# Designing a minibinder against a phage tail assembly protein

The binder covers a largely hydrophobic surface, made of short helices and their connecting loops, on a phage tail assembly protein from an Ignavibacteriales bacterium. The binder has 80 residues in two helices, the first lying along this surface and the second touching one side of it. All structures and binding outcomes here come from computer prediction, not experiment.

Target: MEKFQNIEEYKEYSKKTTLKHVVFPSGLELDIVLPNPQELLESKVFDAKTATETTKEMIKLIKLPAGLTIADLTMQDYLFLQKELTNFFMPEGSQTGL

Starting binder: SEELRREIRKIVREILSEVVKALKVLQFRELVEALAGLLDPEAVEDALEAAKRILRRIRRIAKRLKRRLKRVMEELARQQ

Here is the predicted structure of the unmutated complex.
């Protein structure tokens, strides 16, 4: 990946909270990151009335590459994203540390 | 304060888990509504009521988690 010039640079890089890099069937890529806690507290994701609206709010909390929106997702990509989010966030019965 | 930061990340993950649960319940509800004309009306009513109860529980849990998150964030701020 990157070469680090010193231990502090490595430590700052390792503090990034990218949970998973996702490559969609279309070739689109994004990183699933833990949201900023304040943004999550202010989010309207639980006020959403549809599955589509909920997904749109959730995507605002995780980071998309610059210039991309939910409208750039195919139906296949959308379903893939929902599957990846479910696998990552729901069924962890124990800490794995990966 | 590293333990508080770890607790914050844990709570955020738990809230996101509740978001995914809500997403799945909304998908279920939307499917039932789309198929309602083909199903027994009593079964449709029961399914929609169950979805409503599950959503209320998810939102109640999320509210408690958000309060806990806010408290931990305030504690971290006091230590800094």
């Amino acid at each position: 990946m990157e070469k680090f010039q010193n231990i502090e640079e490595y430590k700052e890089y390792s503090k990034k909270t990218t949970l998973k890099h996702v490559v969609f069937p279309s070739g689109l890529e994004l990183d699933i990151v833990l949201p900023n806690p304040q943004e999550l507290l202010e989010s309207k994701v639980f006020d959403a009335k549809t599955a589509t609206e909920t997904t749109k709010e959730m995507i605002k909390l995780i980071k998309l590459p610059a210039g991309l929106t939910i409208a750039d997702l195919t139906m296949q990509d959308y379903l893939f994203l929902q599957k990846e989010l479910t696998n990552f966030f729901m069924p962890e019965g124990s800490q794995t540390g990966l | 304060s590293e333990e508080l930061r770890r607790e914050i990340r844990k709570i955020v993950r738990e809230i996101l888990s509740e978001v995914v649960k809500a997403l799945k319940v909304l998908q279920f509800r939307e499917l039932v509504e789309a198929l309602a004309g083909l199903l027994d009306p009593e079964a449709v009513e029961d399914a929609l009521e169950a979805a409503k109860r599950i959503l209320r529980r998810i939102r109640r849990i999320a509210k408690r988690l958000k309060r806990r998150l806010k408290r931990v964030m305030e504690e971290l701020a006091r230590q800094q």

Each candidate is built from, and compared with, the best design so far, called the current lead. Replacements are always in the binder.

## Val20 to Ile and Lys70 to His

Val20, in the first helix, rests on target Thr86, Phe89 and Met90, while Lys70, in the second, grazes target Leu41. Predicted binding is unchanged. Ile20 additionally reaches target Met58 and Leu85, and His70 settles against Leu41, but the added contact earns no place in the lead.

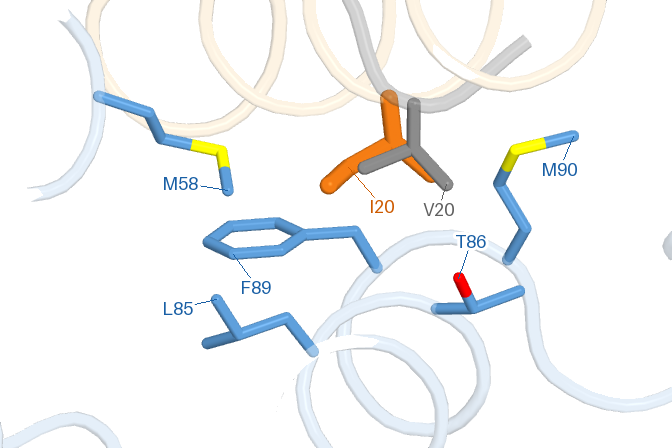
Val20 to Ile near target Met58, Leu85, Thr86, Phe89 and Met90, with the old side chain gray, the new one orange and the target blue. In every panel, a dashed line is a polar contact in that particular model; only those that persist from model to model count as bonds in the text.

## Val20 to Tyr and Lys24 to Ser

This candidate changes Val20 along with Lys24, which brushes target Thr86 and Met90. The pair is predicted to be tolerated, without gain. Tyr20 touches only Met90 and Ser24 has no steady partner, suggesting that some contact here is dispensable.

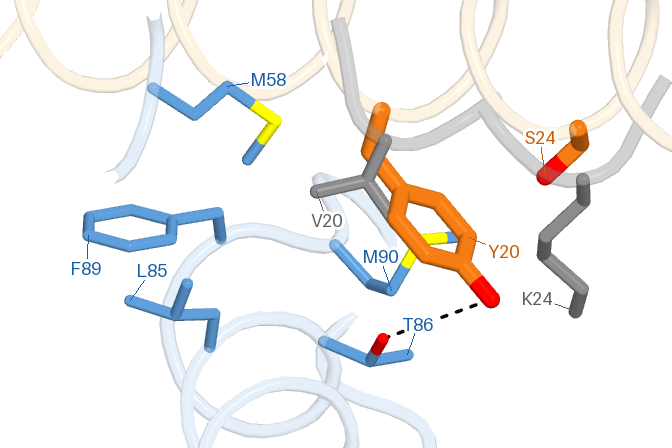
Val20 to Tyr and Lys24 to Ser beside target Thr86, Phe89 and Met90.

## Leu69 to Phe and Met73 to Leu

Both second-helix residues lie against target Pro37 and Leu41, and Met73 also meets Gln38. Replacing them is predicted to destabilize the complex severely. No reliable binding arrangement emerges. A rigid ring and a branched chain may fit this patch poorly, though either could be responsible.

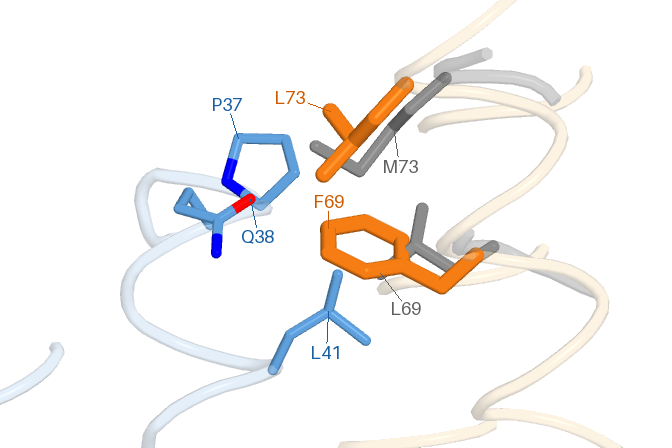
Leu69 to Phe and Met73 to Leu, overlaid on the lead's pose near target Pro37, Gln38 and Leu41.

## Val20 to Glu

Glutamate takes the place of the valine covering target Thr86, Phe89 and Met90. Computed binding goes down sharply, and the binder has no well-defined placement. The likely cause is the cost of stripping water from a charge among nonpolar neighbors.

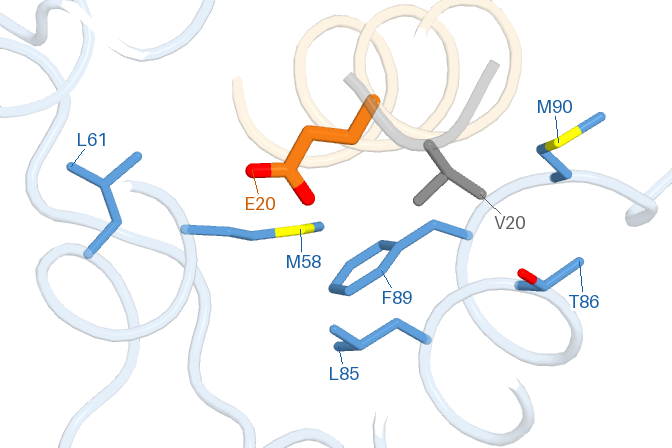
Val20 to Glu, overlaid on the lead's pose near target Thr86, Phe89 and Met90.

## Ile8 to Phe

Ile8, early in the first helix, sits on target Pro37. The replacement is expected to hurt. Phe8 keeps Pro37 and adds target Tyr13, but binder Val12 and Leu69 lose Pro37, and binder Met73 loses target Gln38. The ring may push its neighbors away.

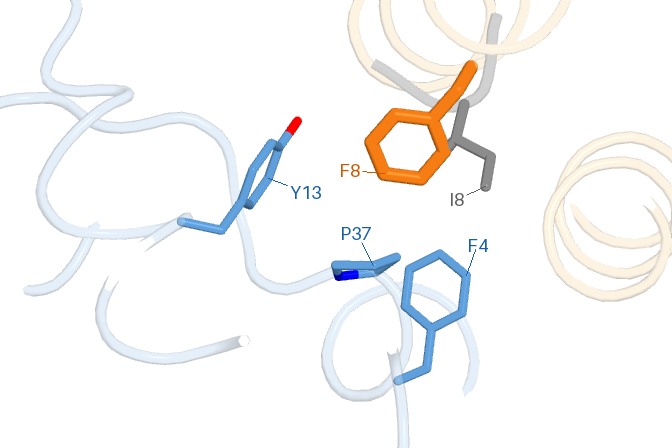
Ile8 to Phe with target Phe4, Tyr13 and Pro37.

## Leu26 to Asn and Lys66 to Arg

Leu26 lies along target Lys49, Thr50 and Ala51, and Lys66 crosses target Leu41 and Phe46. Predicted binding stays about level, so the lead stands. Arg66 adds a hydrogen bond to the backbone of target Ser43, while Asn26 leaves Lys49 and binder Arg29 loses its hydrogen bond to that residue's backbone. Gains and losses may cancel.

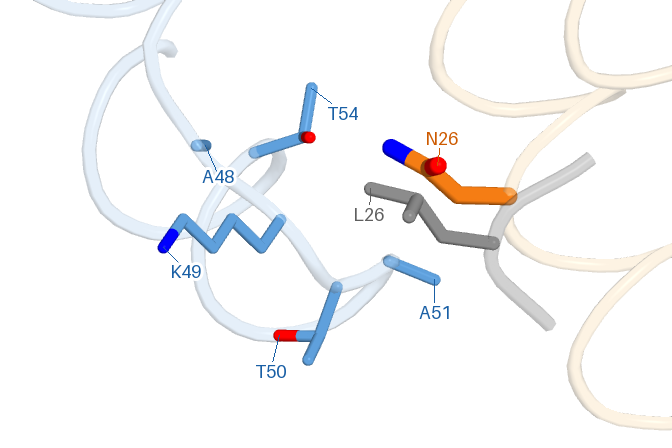
Leu26 to Asn beside target Lys49, Thr50 and Ala51.

## Val19 to Ala and Val20 to Ala

Val19 contacts target Val45, Phe46 and Met58, next to Val20 on target Thr86, Phe89 and Met90. Computed binding goes up, and this candidate becomes the current lead. Ala19 keeps Phe46 and Met58, Ala20 keeps Thr86 and Phe89, and binder Leu23 gains Thr86. The contacts alone do not explain the improvement. Alanine favors helices more than valine does, which may help, but neither replacement can be credited separately.

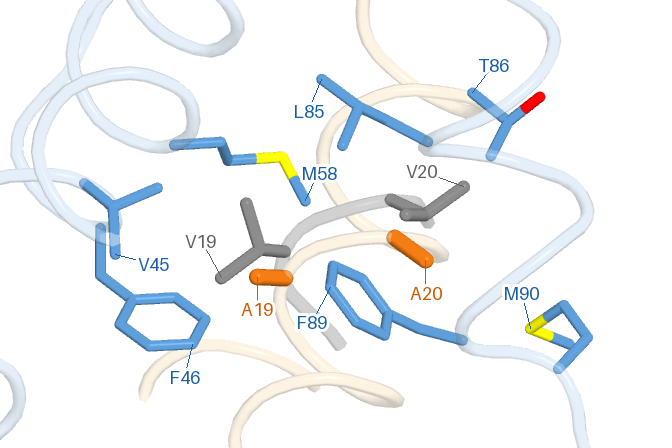
Val19 to Ala and Val20 to Ala among target Phe46, Met58, Thr86 and Phe89.

## Leu26 to Lys

Lysine replaces the leucine bordering target Lys49, Thr50 and Ala51. This is predicted to be highly damaging, leaving no dependable model of the complex. Since neutral asparagine was tolerated in an earlier pair, the trouble is probably positive charge near target Lys49 rather than polarity itself.

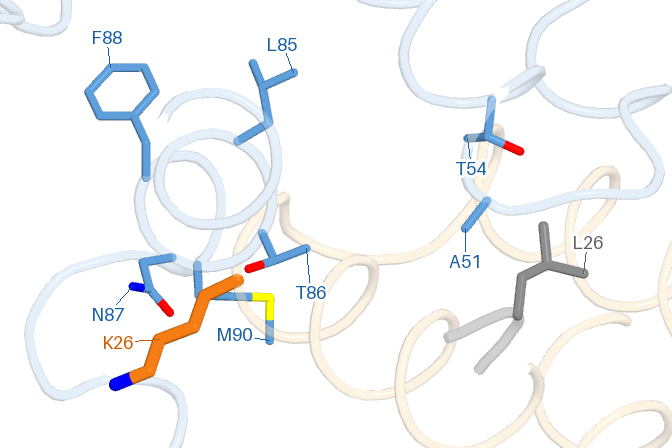
Leu26 to Lys, overlaid on the lead's pose with target Ala51, Thr54, Leu85 and Thr86.

## Lys70 to His

Lys70, in glancing contact with target Leu41, is now replaced alone. Predicted binding is unchanged, and the lead is kept. His70 touches Leu41 just as lightly, as befits a peripheral position.

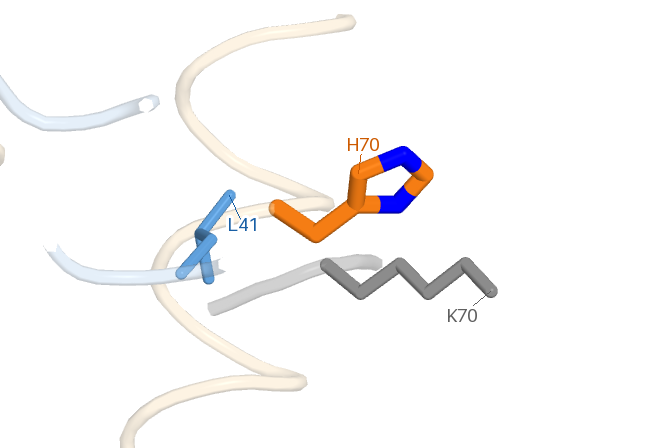
Lys70 to His next to target Leu41.

## Leu26 to Met

Methionine is placed where Leu26 meets target Lys49, Thr50 and Ala51. The replacement is predicted to be tolerated but brings no advance. Met26 keeps the same partners, plausibly because it is uncharged and similar in size.

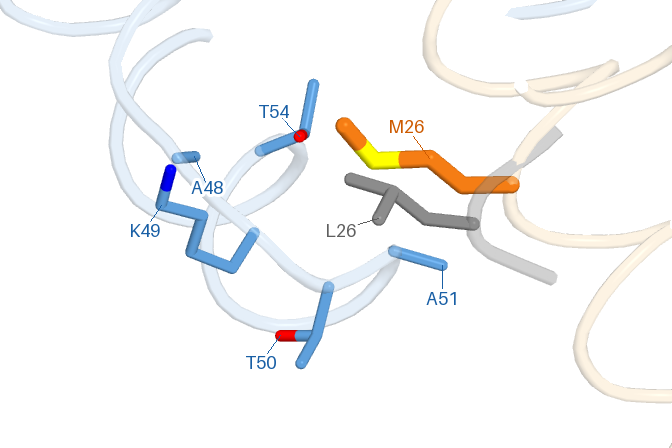
Leu26 to Met along target Lys49, Thr50 and Ala51.

## Lys21 to Asp

In the current lead, Lys21 leans on target Met90. Aspartate here is expected to hurt badly. Asp21 finds no lasting partner, and although binder Ala20 gains Met90, binder Arg9, Ala19 and Leu26 lose target Leu34, Met58 and Lys49, respectively. A short, negative side chain that suits helices poorly may unsettle the whole first helix.

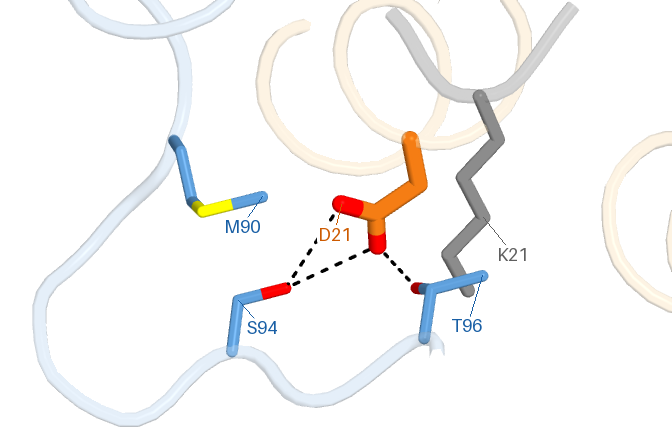
Lys21 to Asp near target Met90, Ser94 and Thr96.

## Arg13 to Thr and Lys24 to Gly

Arg13 skims target Leu19 and Leu34, and Lys24 skims target Thr86 and Met90. Predicted binding is greatly reduced, with no convincing placement of the binder. Such light contacts hardly account for this. Threonine and especially glycine may weaken the helix itself.

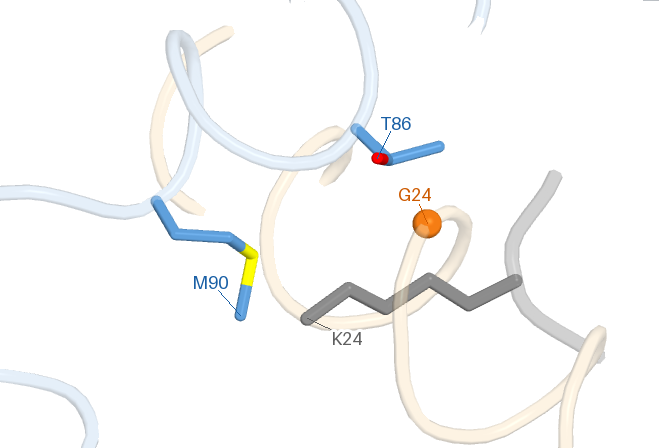
Lys24 to Gly, overlaid on the lead's pose beside target Thr86 and Met90.

## Ala19 to Trp

Ala19 faces target Phe46 and Met58. Tryptophan is predicted to stabilize the complex, and this candidate takes over as the current lead. Trp19 contacts target Val45, Phe46, Thr54, Met58, Leu85 and Phe89, and hydrogen-bonds to Thr54. Its ring appears to fill a hydrophobic pocket that neither valine nor alanine could span, while offering an NH group to a polar partner.

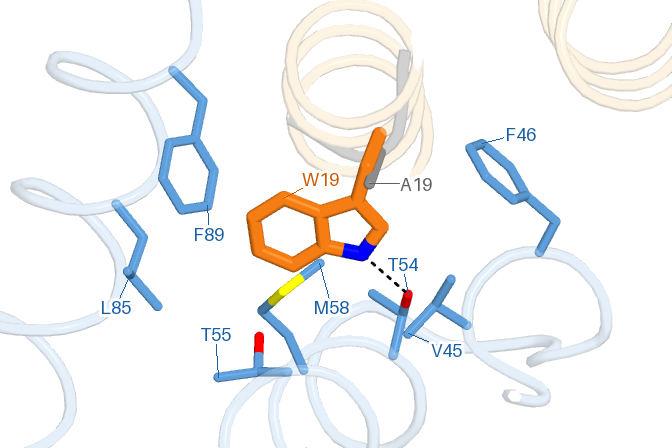
Ala19 to Trp among target Val45, Phe46, Thr54, Met58, Leu85 and Phe89.

## Lys24 to Gln and Leu26 to Phe

Lys24 now rests on target Thr86 and Met90, and Leu26 on target Thr50, Ala51 and Thr54. Computed binding goes down. Gln24 keeps the same partners, while Phe26 spreads onto target Ala48 and Lys49 and binder Glu30 loses Thr50. The ring may crowd this loop, although a contribution from Gln24 cannot be excluded.

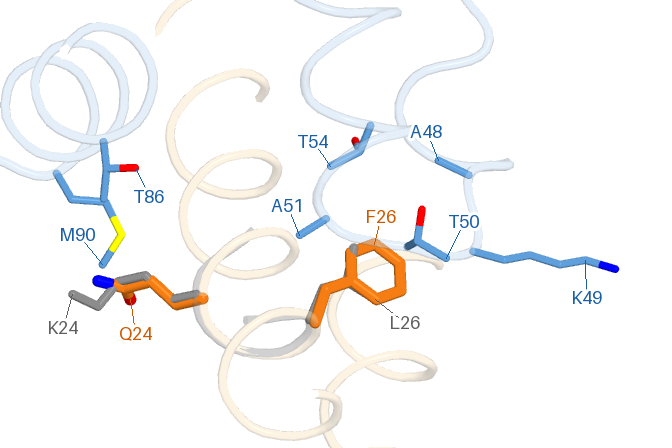
Lys24 to Gln and Leu26 to Phe near target Ala48 to Ala51, Thr54, Thr86 and Met90.

## Trp19 to Ala and Leu26 to Phe

This candidate changes both the tryptophan in the pocket and the leucine on target Thr50, Ala51 and Thr54. The pair is predicted to destabilize the complex strongly. The binder shifts, Ala19 retains only target Phe46 and Met58, and binder Glu30 again loses Thr50. An emptied pocket probably compounds a poor fit of Phe26.

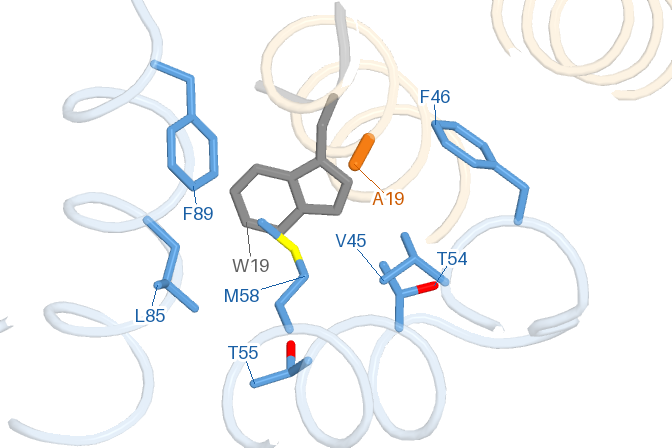
Trp19 to Ala among target Val45, Phe46, Thr54, Met58, Leu85 and Phe89.

## Leu16 to Met and Trp19 to Ala

Leu16 touches target Pro35, Met58 and Phe89, sharing the latter two with Trp19. Predicted binding is essentially unchanged, and the lead remains. Ala19 gives up most of the pocket, but Met16 extends to target Leu61, and binder Ser17 hydrogen-bonds to the Phe89 backbone. Because tryptophan outperformed alanine on its own, Met16 plausibly offsets its loss.

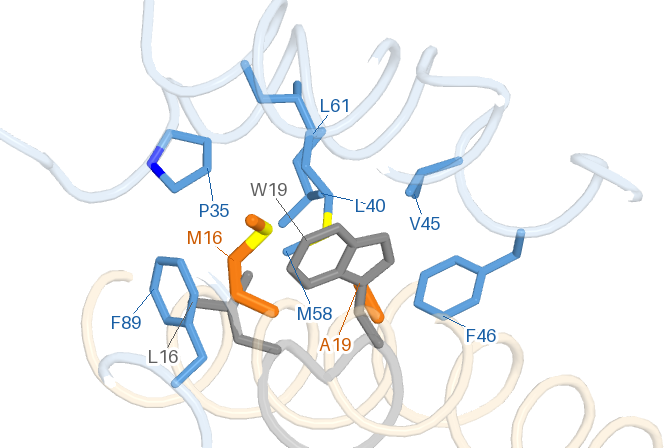
Leu16 to Met and Trp19 to Ala near target Pro35, Phe46, Met58, Leu61 and Phe89.

## The resulting design

The best design carries Val19 to Trp and Val20 to Ala. Its predicted binding is improved over the start, and its interface is modelled with confidence.

Final binder: SEELRREIRKIVREILSEWAKALKVLQFRELVEALAGLLDPEAVEDALEAAKRILRRIRRIAKRLKRRLKRVMEELARQQ

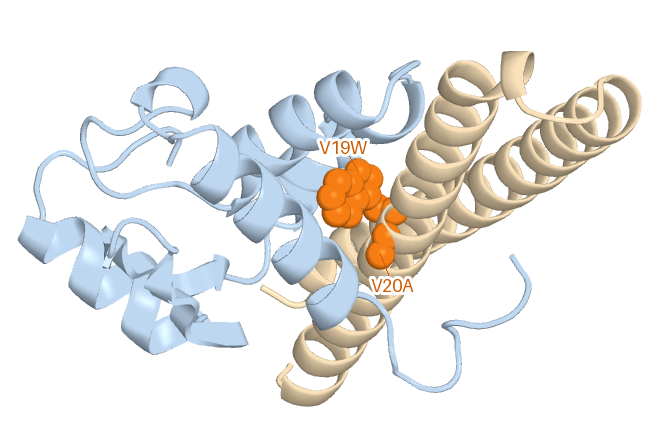
The final complex, with the target pale blue, the binder pale orange and the side chains that differ from the start as orange spheres.

## What this target wants

The predictions favor a hydrophobic stripe along the binder's first helix, running through Ile8, Val12, Ile15, Leu16, Trp19, Ala20, Leu23 and Leu26. At its center, tryptophan at position 19 fills the pocket lined by target Phe46, Met58 and Phe89 and hydrogen-bonds to Thr54. Methionine at 16 with alanine at 19 is a comparable alternative. Binder position 20 accepts varied uncharged residues, and 26 suits leucine or methionine.

Around this stripe, binder Gln27 hydrogen-bonds to target Gln82, and binder Arg29, Glu30 and Arg59 to the backbone of target Phe46, Ala48, Lys49 and Ala51 between them. The second helix covers target Phe46 with Ile58, Ala62 and Lys66, and target Pro37 and Leu41 with Leu69 and Met73, a pair best retained.

The predictions disfavor Glu20, Asp21, Lys26 and Phe8 in the binder. Less certainly, because they appear only in pairs, they also disfavor Phe26, Phe69 with Leu73, and Thr13 with Gly24. Added bulk appears useful where a pocket can receive it, and more contact alone does not ensure better predicted binding.